The target is an archaeal DUF814 domain-containing protein. The site on it combines exposed hydrophobic side chains on strands with neighbouring loops rich in charged residues.

Target sequence: MVKELKFREYFTSLGSLVLAGRNSKNNEEIVAQTEPEEIVLHTVKPGSPFVNIKDKKPTKQDILDAAIFCAKHSKDWRDNKEDVEVHIFKAKEIFKSKGMKEGTFGVKKFDVLKVKKFDIKKL

Starting design, an 89-residue minibinder: QKEIDAKKFLKKNKRNIRPIVKAVLASMGIGVNYTEEQMKKVEELLIKIAEKYLNKKPKGKKITKKQMKEIRKIFKEKKEEIEKILKGN

Here is the predicted structure of the unmutated complex.
Amino acid sequence: MVKELKFREYFTSLGSLVLAGRNSKNNEEIVAQTEPEEIVLHTVKPGSPFVNIKDKKPTKQDILDAAIFCAKHSKDWRDNKEDVEVHIFKAKEIFKSKGMKEGTFGVKKFDVLKVKKFDIKKL
Amino acid sequence: QKEIDAKKFLKKNKRNIRPIVKAVLASMGIGVNYTEEQMKKVEELLIKIAEKYLNKKPKGKKITKKQMKEIRKIFKEKKEEIEKILKGN
Repeated sequence: MVKELKFREYFTSLGSLVLAGRNSKNNEEIVAQTEPEEIVLHTVKPGSPFVNIKDKKPTKQDILDAAIFCAKHSKDWRDNKEDVEVHIFKAKEIFKSKGMKEGTFGVKKFDVLKVKKFDIKKL
Repeated sequence: QKEIDAKKFLKKNKRNIRPIVKAVLASMGIGVNYTEEQMKKVEELLIKIAEKYLNKKPKGKKITKKQMKEIRKIFKEKKEEIEKILKGN
């Protein structure tokens, strides 16, 4: 039997594959399979999937599509239904310090994108 | 957008084949650390699958997100073949 160990899979409007974790263990697995220069996304607030774009040179539209997807599956969206702020960073900026819980990571350097609620609702 | 150019999608897949292989292996629970030779063999398999799928669309210059997902399903159905490649069989 193939396990249900499935990342969320999504294709951007331009056809790039995007993966997201479903839980803390899946987020560990998402991070483990990244390449250093790949884009990863996570909401500013806790309770977010780690989202990874499997494209070496994602466009601005690919990043926006992935950010909307990230926000859609976040606790911030579930609880508030308002605009969601999303961190955008390269996988190489991710670190794990001793004492961090499963599925939790630090990020050295990131950009922030505010994802509009209307775009999240359309998804 | 629900559809994109099939030739553009194939070109994008080929450009990103290494990340895509890592994604496939991770989603199968197989791991992600293999030799360059093992990875290239898996890359060749997945490219051929995508090419074969797209060649069945004689007038289809477009591919939908549903069809992109179908290609991903076919990749996952090749788990045993992929495992053989990775074990050197």

All structures and outcomes here are computed predictions, with no experimental confirmation. Each step makes a change to the template, meaning the best binder so far.

## Step 1: S27T

Would S27T be worth keeping for binding?

Result: No, predicted binding declines. S27, in the binder's first helix, only grazes target F7. Threonine adds a methyl group and brushes target K3, L5, F7 and E9 without a firm contact. Elsewhere, binder K12 trades its hydrogen bond to the target L14 backbone for packing against L14 and G15, which may contribute to the decline.

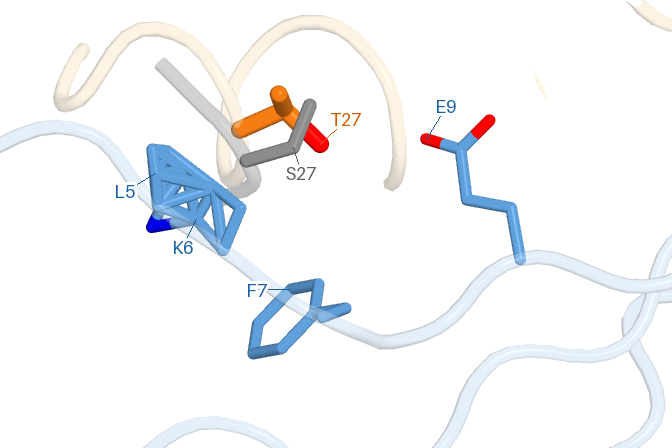
S27T near target L5, K6, F7 and E9, with the old side chain gray, the new one orange and target residues blue. Here and below, any dashes link polar atoms that lie close in one sampled model; the text counts only contacts that most of the models share.

## Step 2: N16D

Which way does affinity move with N16D?

Result: Sharply downward, in the prediction. Binder N16, in the first helix, hydrogen-bonds to target D55 and the backbone of K56. Aspartate cannot donate those bonds and brings a negative charge beside D55, which probably explains why the variant has no reliable placement on the target.

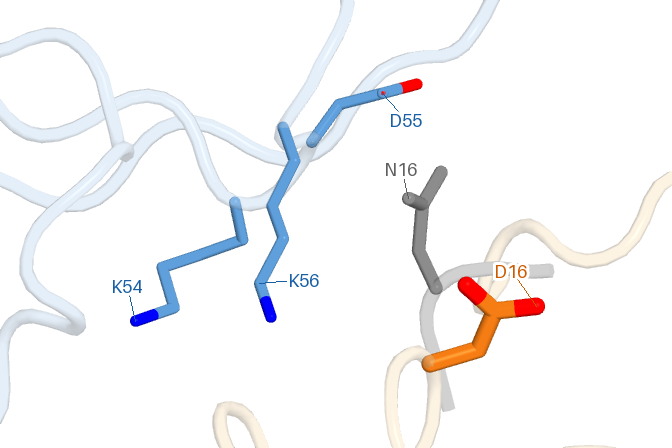
N16D beside target K54, D55 and K56.

## Step 3: P19I

Does P19I weaken or strengthen the association?

Result: It greatly weakens the modelled association. Binder P19, in the first helix, rests against target loop residues K54 and K56. With isoleucine, no convincing complex forms; a branched side chain may fit poorly where the compact ring sits.

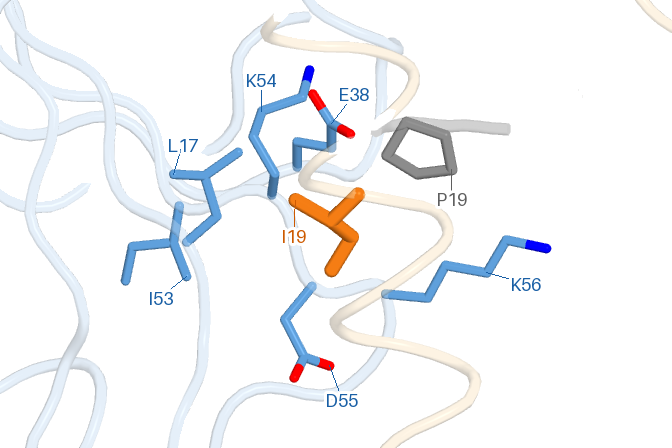
P19I laid onto the earlier pose, near target E38, K54, D55 and K56.

## Step 4: F9E

Is F9E a change to keep?

Result: No, expected binding falls steeply. Binder F9, in the first helix, lies against target F11. Glutamate replaces that aromatic contact with a charge, likely a poor match for a nonpolar surface, and the binder's position becomes uncertain.

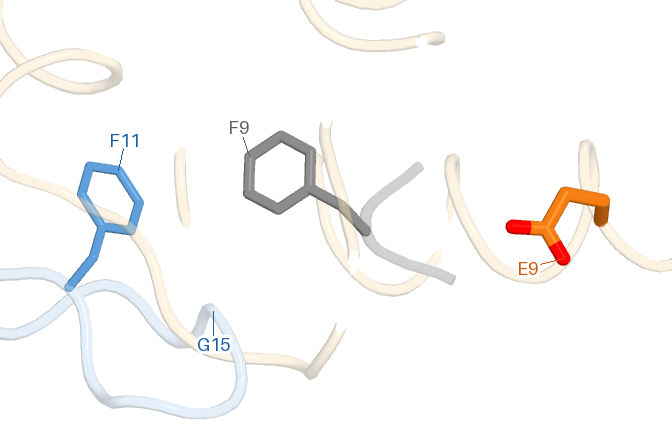
F9E laid onto the earlier pose, beside target F11 and G15.

## Step 5: P19W

Where does P19W take affinity?

Result: Far downward, as computed. Tryptophan offers much more surface than proline, yet yields no dependable bound arrangement. The space beside target K54 and K56 may be too tight for it.

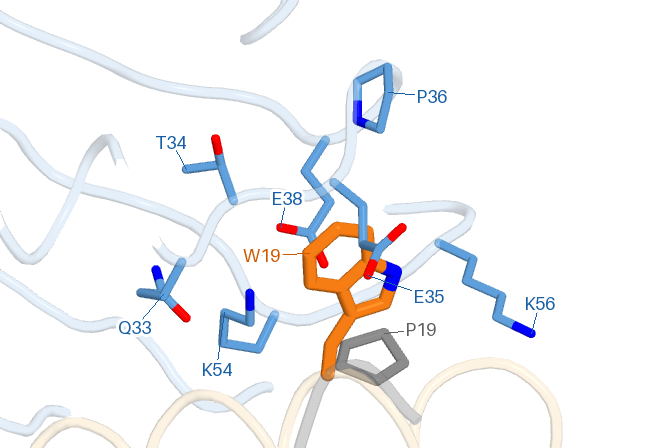
P19W laid onto the earlier pose, near target Q33, E35, E38, K54 and K56.

## Step 6: F9I

Does F9I loosen or tighten the association?

Result: It is predicted to loosen it severely. Isoleucine keeps the position hydrophobic, but the binder finds no clear seat. Contact with target F11 seems to depend on shape as well, perhaps on a flat ring.

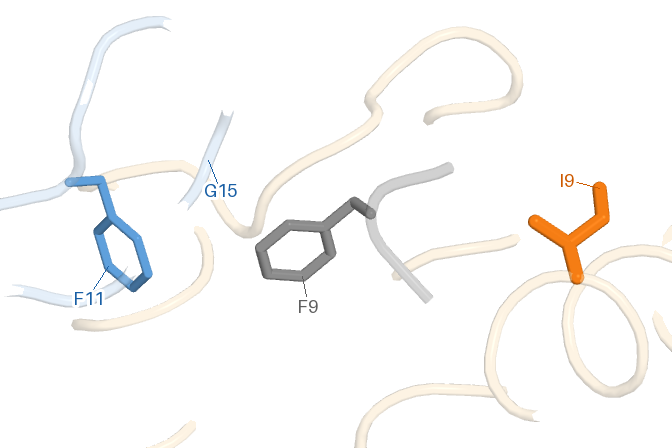
F9I laid onto the earlier pose, beside target F11 and G15.

## Step 7: A26S

Would adopting A26S help binding?

Result: No, predicted binding drops greatly. Binder A26, in the first helix, nestles against target F7 and Q33, whereas serine only skims them and L5. Its hydroxyl may be costly to bury there. Other contacts shift too: binder K65 stops packing against target F11, and binder K12 loses its hydrogen bond to the target L14 backbone.

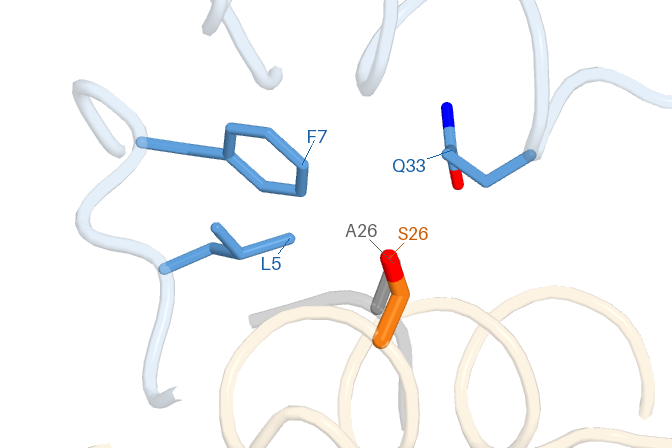
A26S among target L5, F7 and Q33.

## Step 8: F9M

In which direction does F9M move affinity?

Result: Steeply downward, by prediction, leaving no well-defined complex. Methionine is nonpolar and flexible, but apparently cannot replace the ring's contact with target F11.

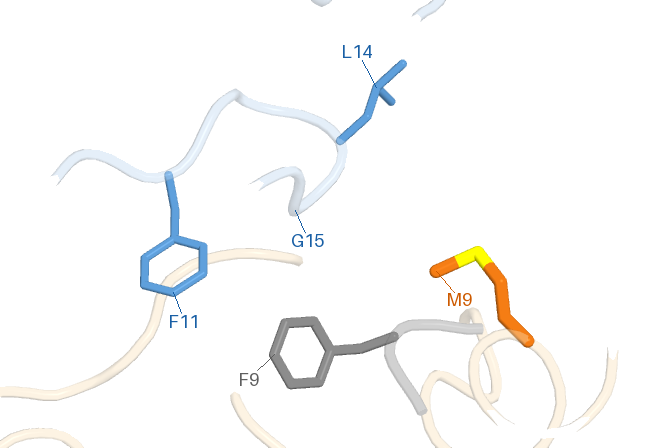
F9M laid onto the earlier pose, near target F11, L14 and G15.

## Step 9: M68L

Is the association weaker or stronger with M68L?

Result: Much weaker, as modelled. Binder M68, in the third helix, fits against target F11 and G15. Leucine is similarly hydrophobic but shorter and branched, so it may fail to reach the same surface. The variant's placement is unreliable.

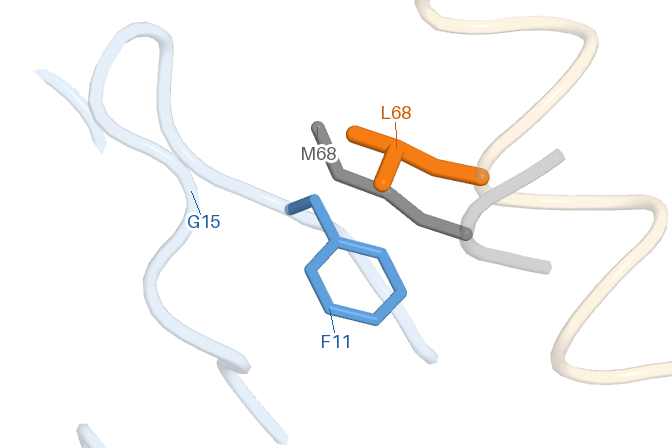
M68L beside target F11 and G15.

## Step 10: F9Y

Would F9Y be worth adopting?

Result: No, computed binding is far poorer, with no settled arrangement. Tyrosine keeps the ring and adds only a hydroxyl, suggesting that the spot beside target F11 lacks room or a partner for that group.

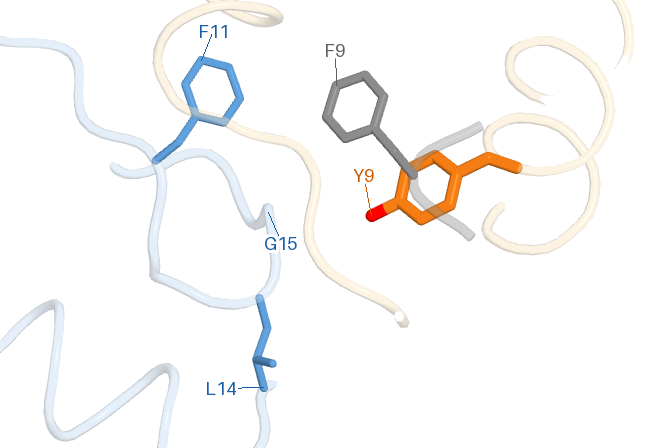
F9Y laid onto the earlier pose, near target F11, L14 and G15.

## Step 11: A23G

Which way does affinity go with A23G?

Result: Upward, in the prediction. Binder A23, in the first helix, makes only glancing contact with target L19, Q33 and K54. With glycine, the backbone hydrogen-bonds to target Q33. Glycine usually costs helix stability, but removing the methyl may allow a closer approach here. A23G joins the template.

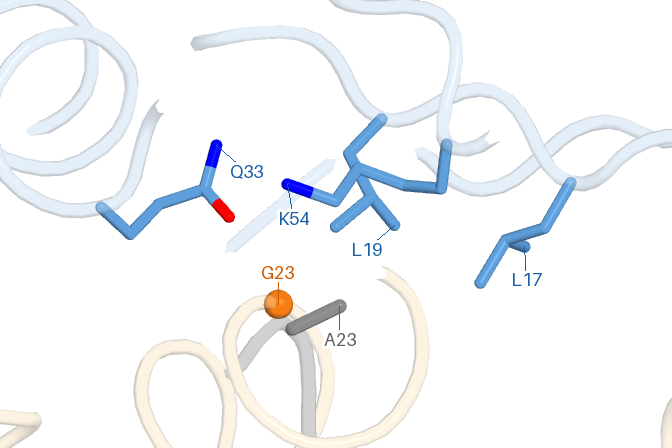
A23G near target L17, L19, Q33 and K54.

## Step 12: K12R

Does K12R weaken or strengthen the association?

Result: It strengthens the predicted association. Binder K12, in the first helix, hydrogen-bonds to target S16 and the L14 backbone, and forms salt bridges with D55 and D62. Arginine keeps all of these and extends the packing from target S16 to L14 and G15. Its broad, flat charged group probably fills this site better. K12R is carried forward.

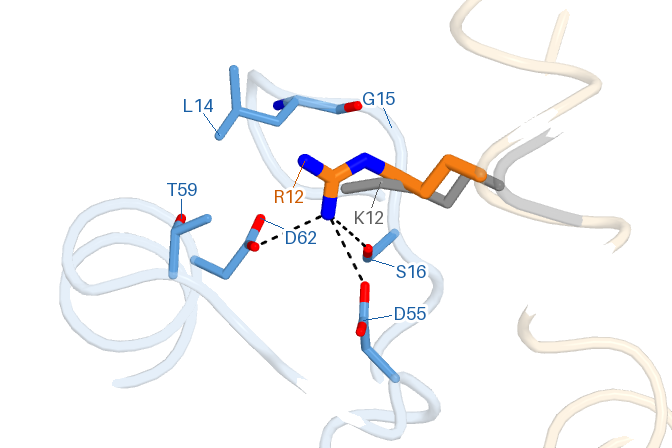
K12R among target L14, G15, S16, D55 and D62.

## Step 13: P19L

Is P19L worth keeping?

Result: No, expected binding declines heavily. In this template, binder P19 leans on target K56. Leucine gives no trustworthy complex, again suggesting that extra bulk fits badly here.

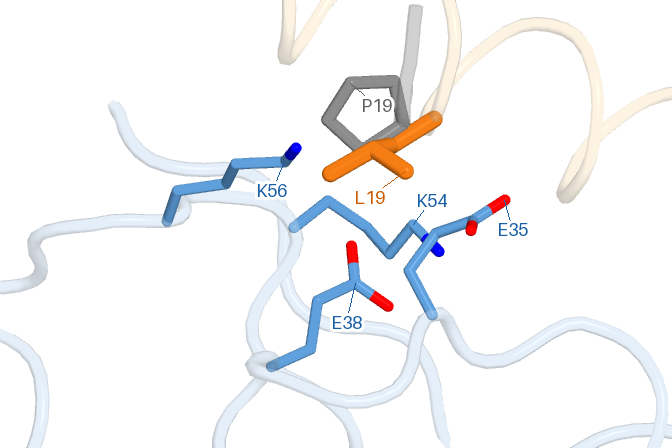
P19L near target E35, E38, K54 and K56.

## Step 14: R72W

Where does affinity move with R72W?

Result: Hardly anywhere; predicted affinity stays about level. Binder R72, in the third helix, forms a salt bridge with target E9. Tryptophan instead hydrogen-bonds to E9 and lies against it and target L17 and L19. Binder K76 gains a salt bridge to E9, but binder S27 loses hydrogen bonds to target K6 and F7, as does binder K65 to target Y10. Gains and losses plausibly cancel, and the template keeps R72.

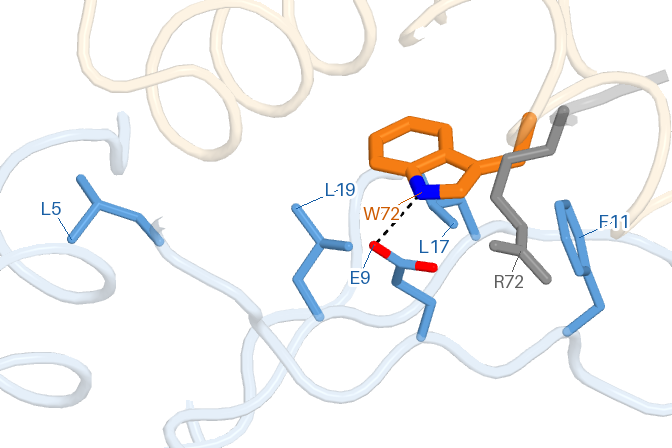
R72W near target L5, E9, F11, L17 and L19.

## Step 15: P19I revisited

With G23 and R12 in the binder, does P19I weaken or strengthen the association?

Result: It again greatly weakens the modelled association. Replacing the proline that meets target K56 leaves the binder without a credible position, so the adopted changes do not appear to relax this requirement.

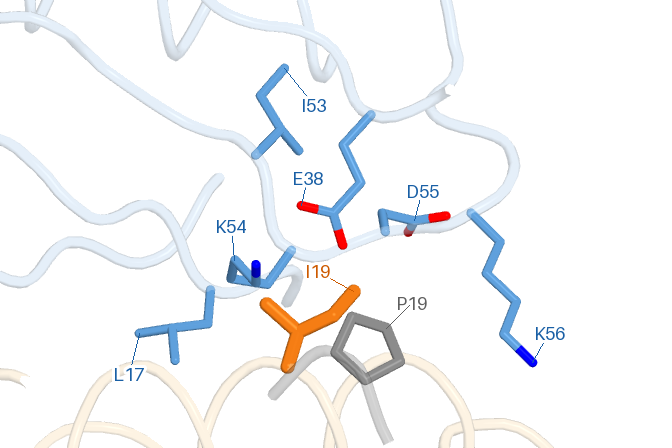
P19I laid onto the earlier pose, near target L17, E38, K54 and K56.

## Step 16: N16W

Would binding benefit from N16W?

Result: No, predicted binding falls a long way, and the complex becomes uncertain. The bulky ring probably cannot reproduce the small amide's hydrogen bonds to target D55 and the K56 backbone.

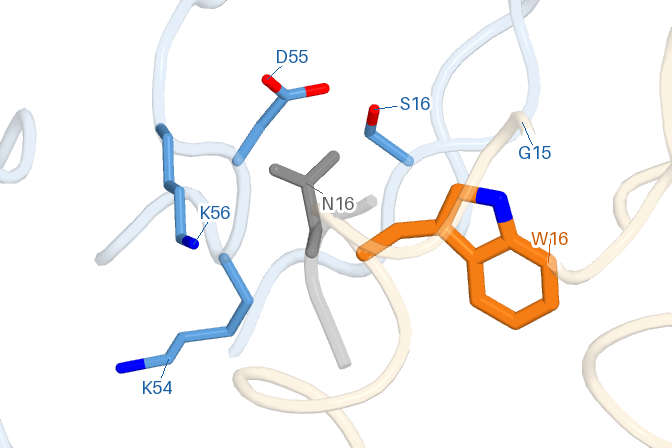
N16W laid onto the earlier pose, near target S16, K54, D55 and K56.

## Step 17: R12A

Which direction does affinity take with R12A?

Result: Sharply downward, as computed. Alanine makes no lasting target contact, giving up arginine's hydrogen bonds and its salt bridges to target D55 and D62. Binder F9 also loses contact with target F11 and G15, and binder N13 its hydrogen bond to G15. R12 thus seems to hold its neighbours in place.

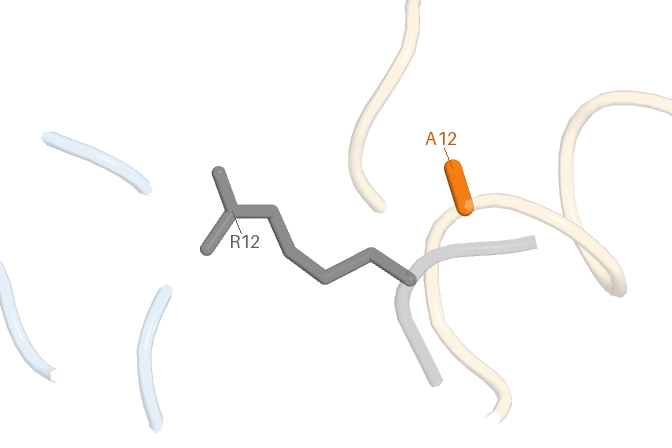
R12A with the old binder laid onto the new pose and no target residue close enough to draw.

## What this target wants

The best design carries A23G+K12R and is predicted to bind far better than the start, with a confidently modelled interface.

Final sequence: QKEIDAKKFLKRNKRNIRPIVKGVLASMGIGVNYTEEQMKKVEELLIKIAEKYLNKKPKGKKITKKQMKEIRKIFKEKKEEIEKILKGN

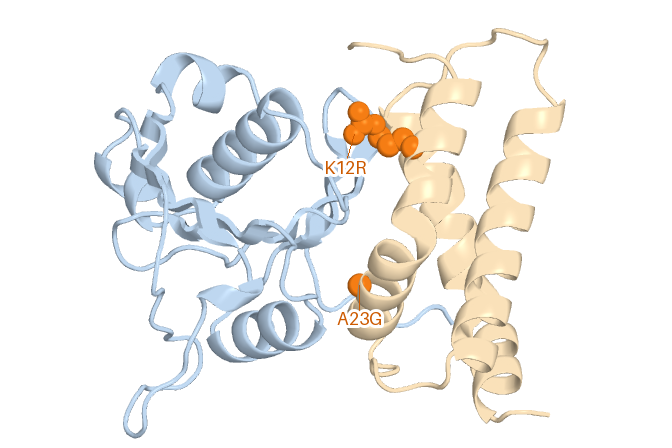
The final complex, with the target pale blue, the binder pale orange and the changed side chains (A23G+K12R) as orange spheres.

The predictions favor a polar anchor on the binder's first helix: arginine at 12 for target D55, D62 and the L14 to S16 stretch, and asparagine at 16 for target D55 and K56. Beside it, they favor phenylalanine at binder position 9 and methionine at 68 against target F11 and G15, where even similar side chains fare badly.

Further along the first helix, compact residues do best: proline at 19, glycine at 23, alanine at 26 and serine at 27, which in the final design hydrogen-bonds to target K6, F7 and E9. Binder position 72 is more forgiving, accepting arginine or tryptophan opposite target E9.

In the binder, the predictions argue against shortening residue 12 to alanine, placing an acid or a large ring at 16, adding bulk at 19 or 27, and introducing polar groups at 9 or 26.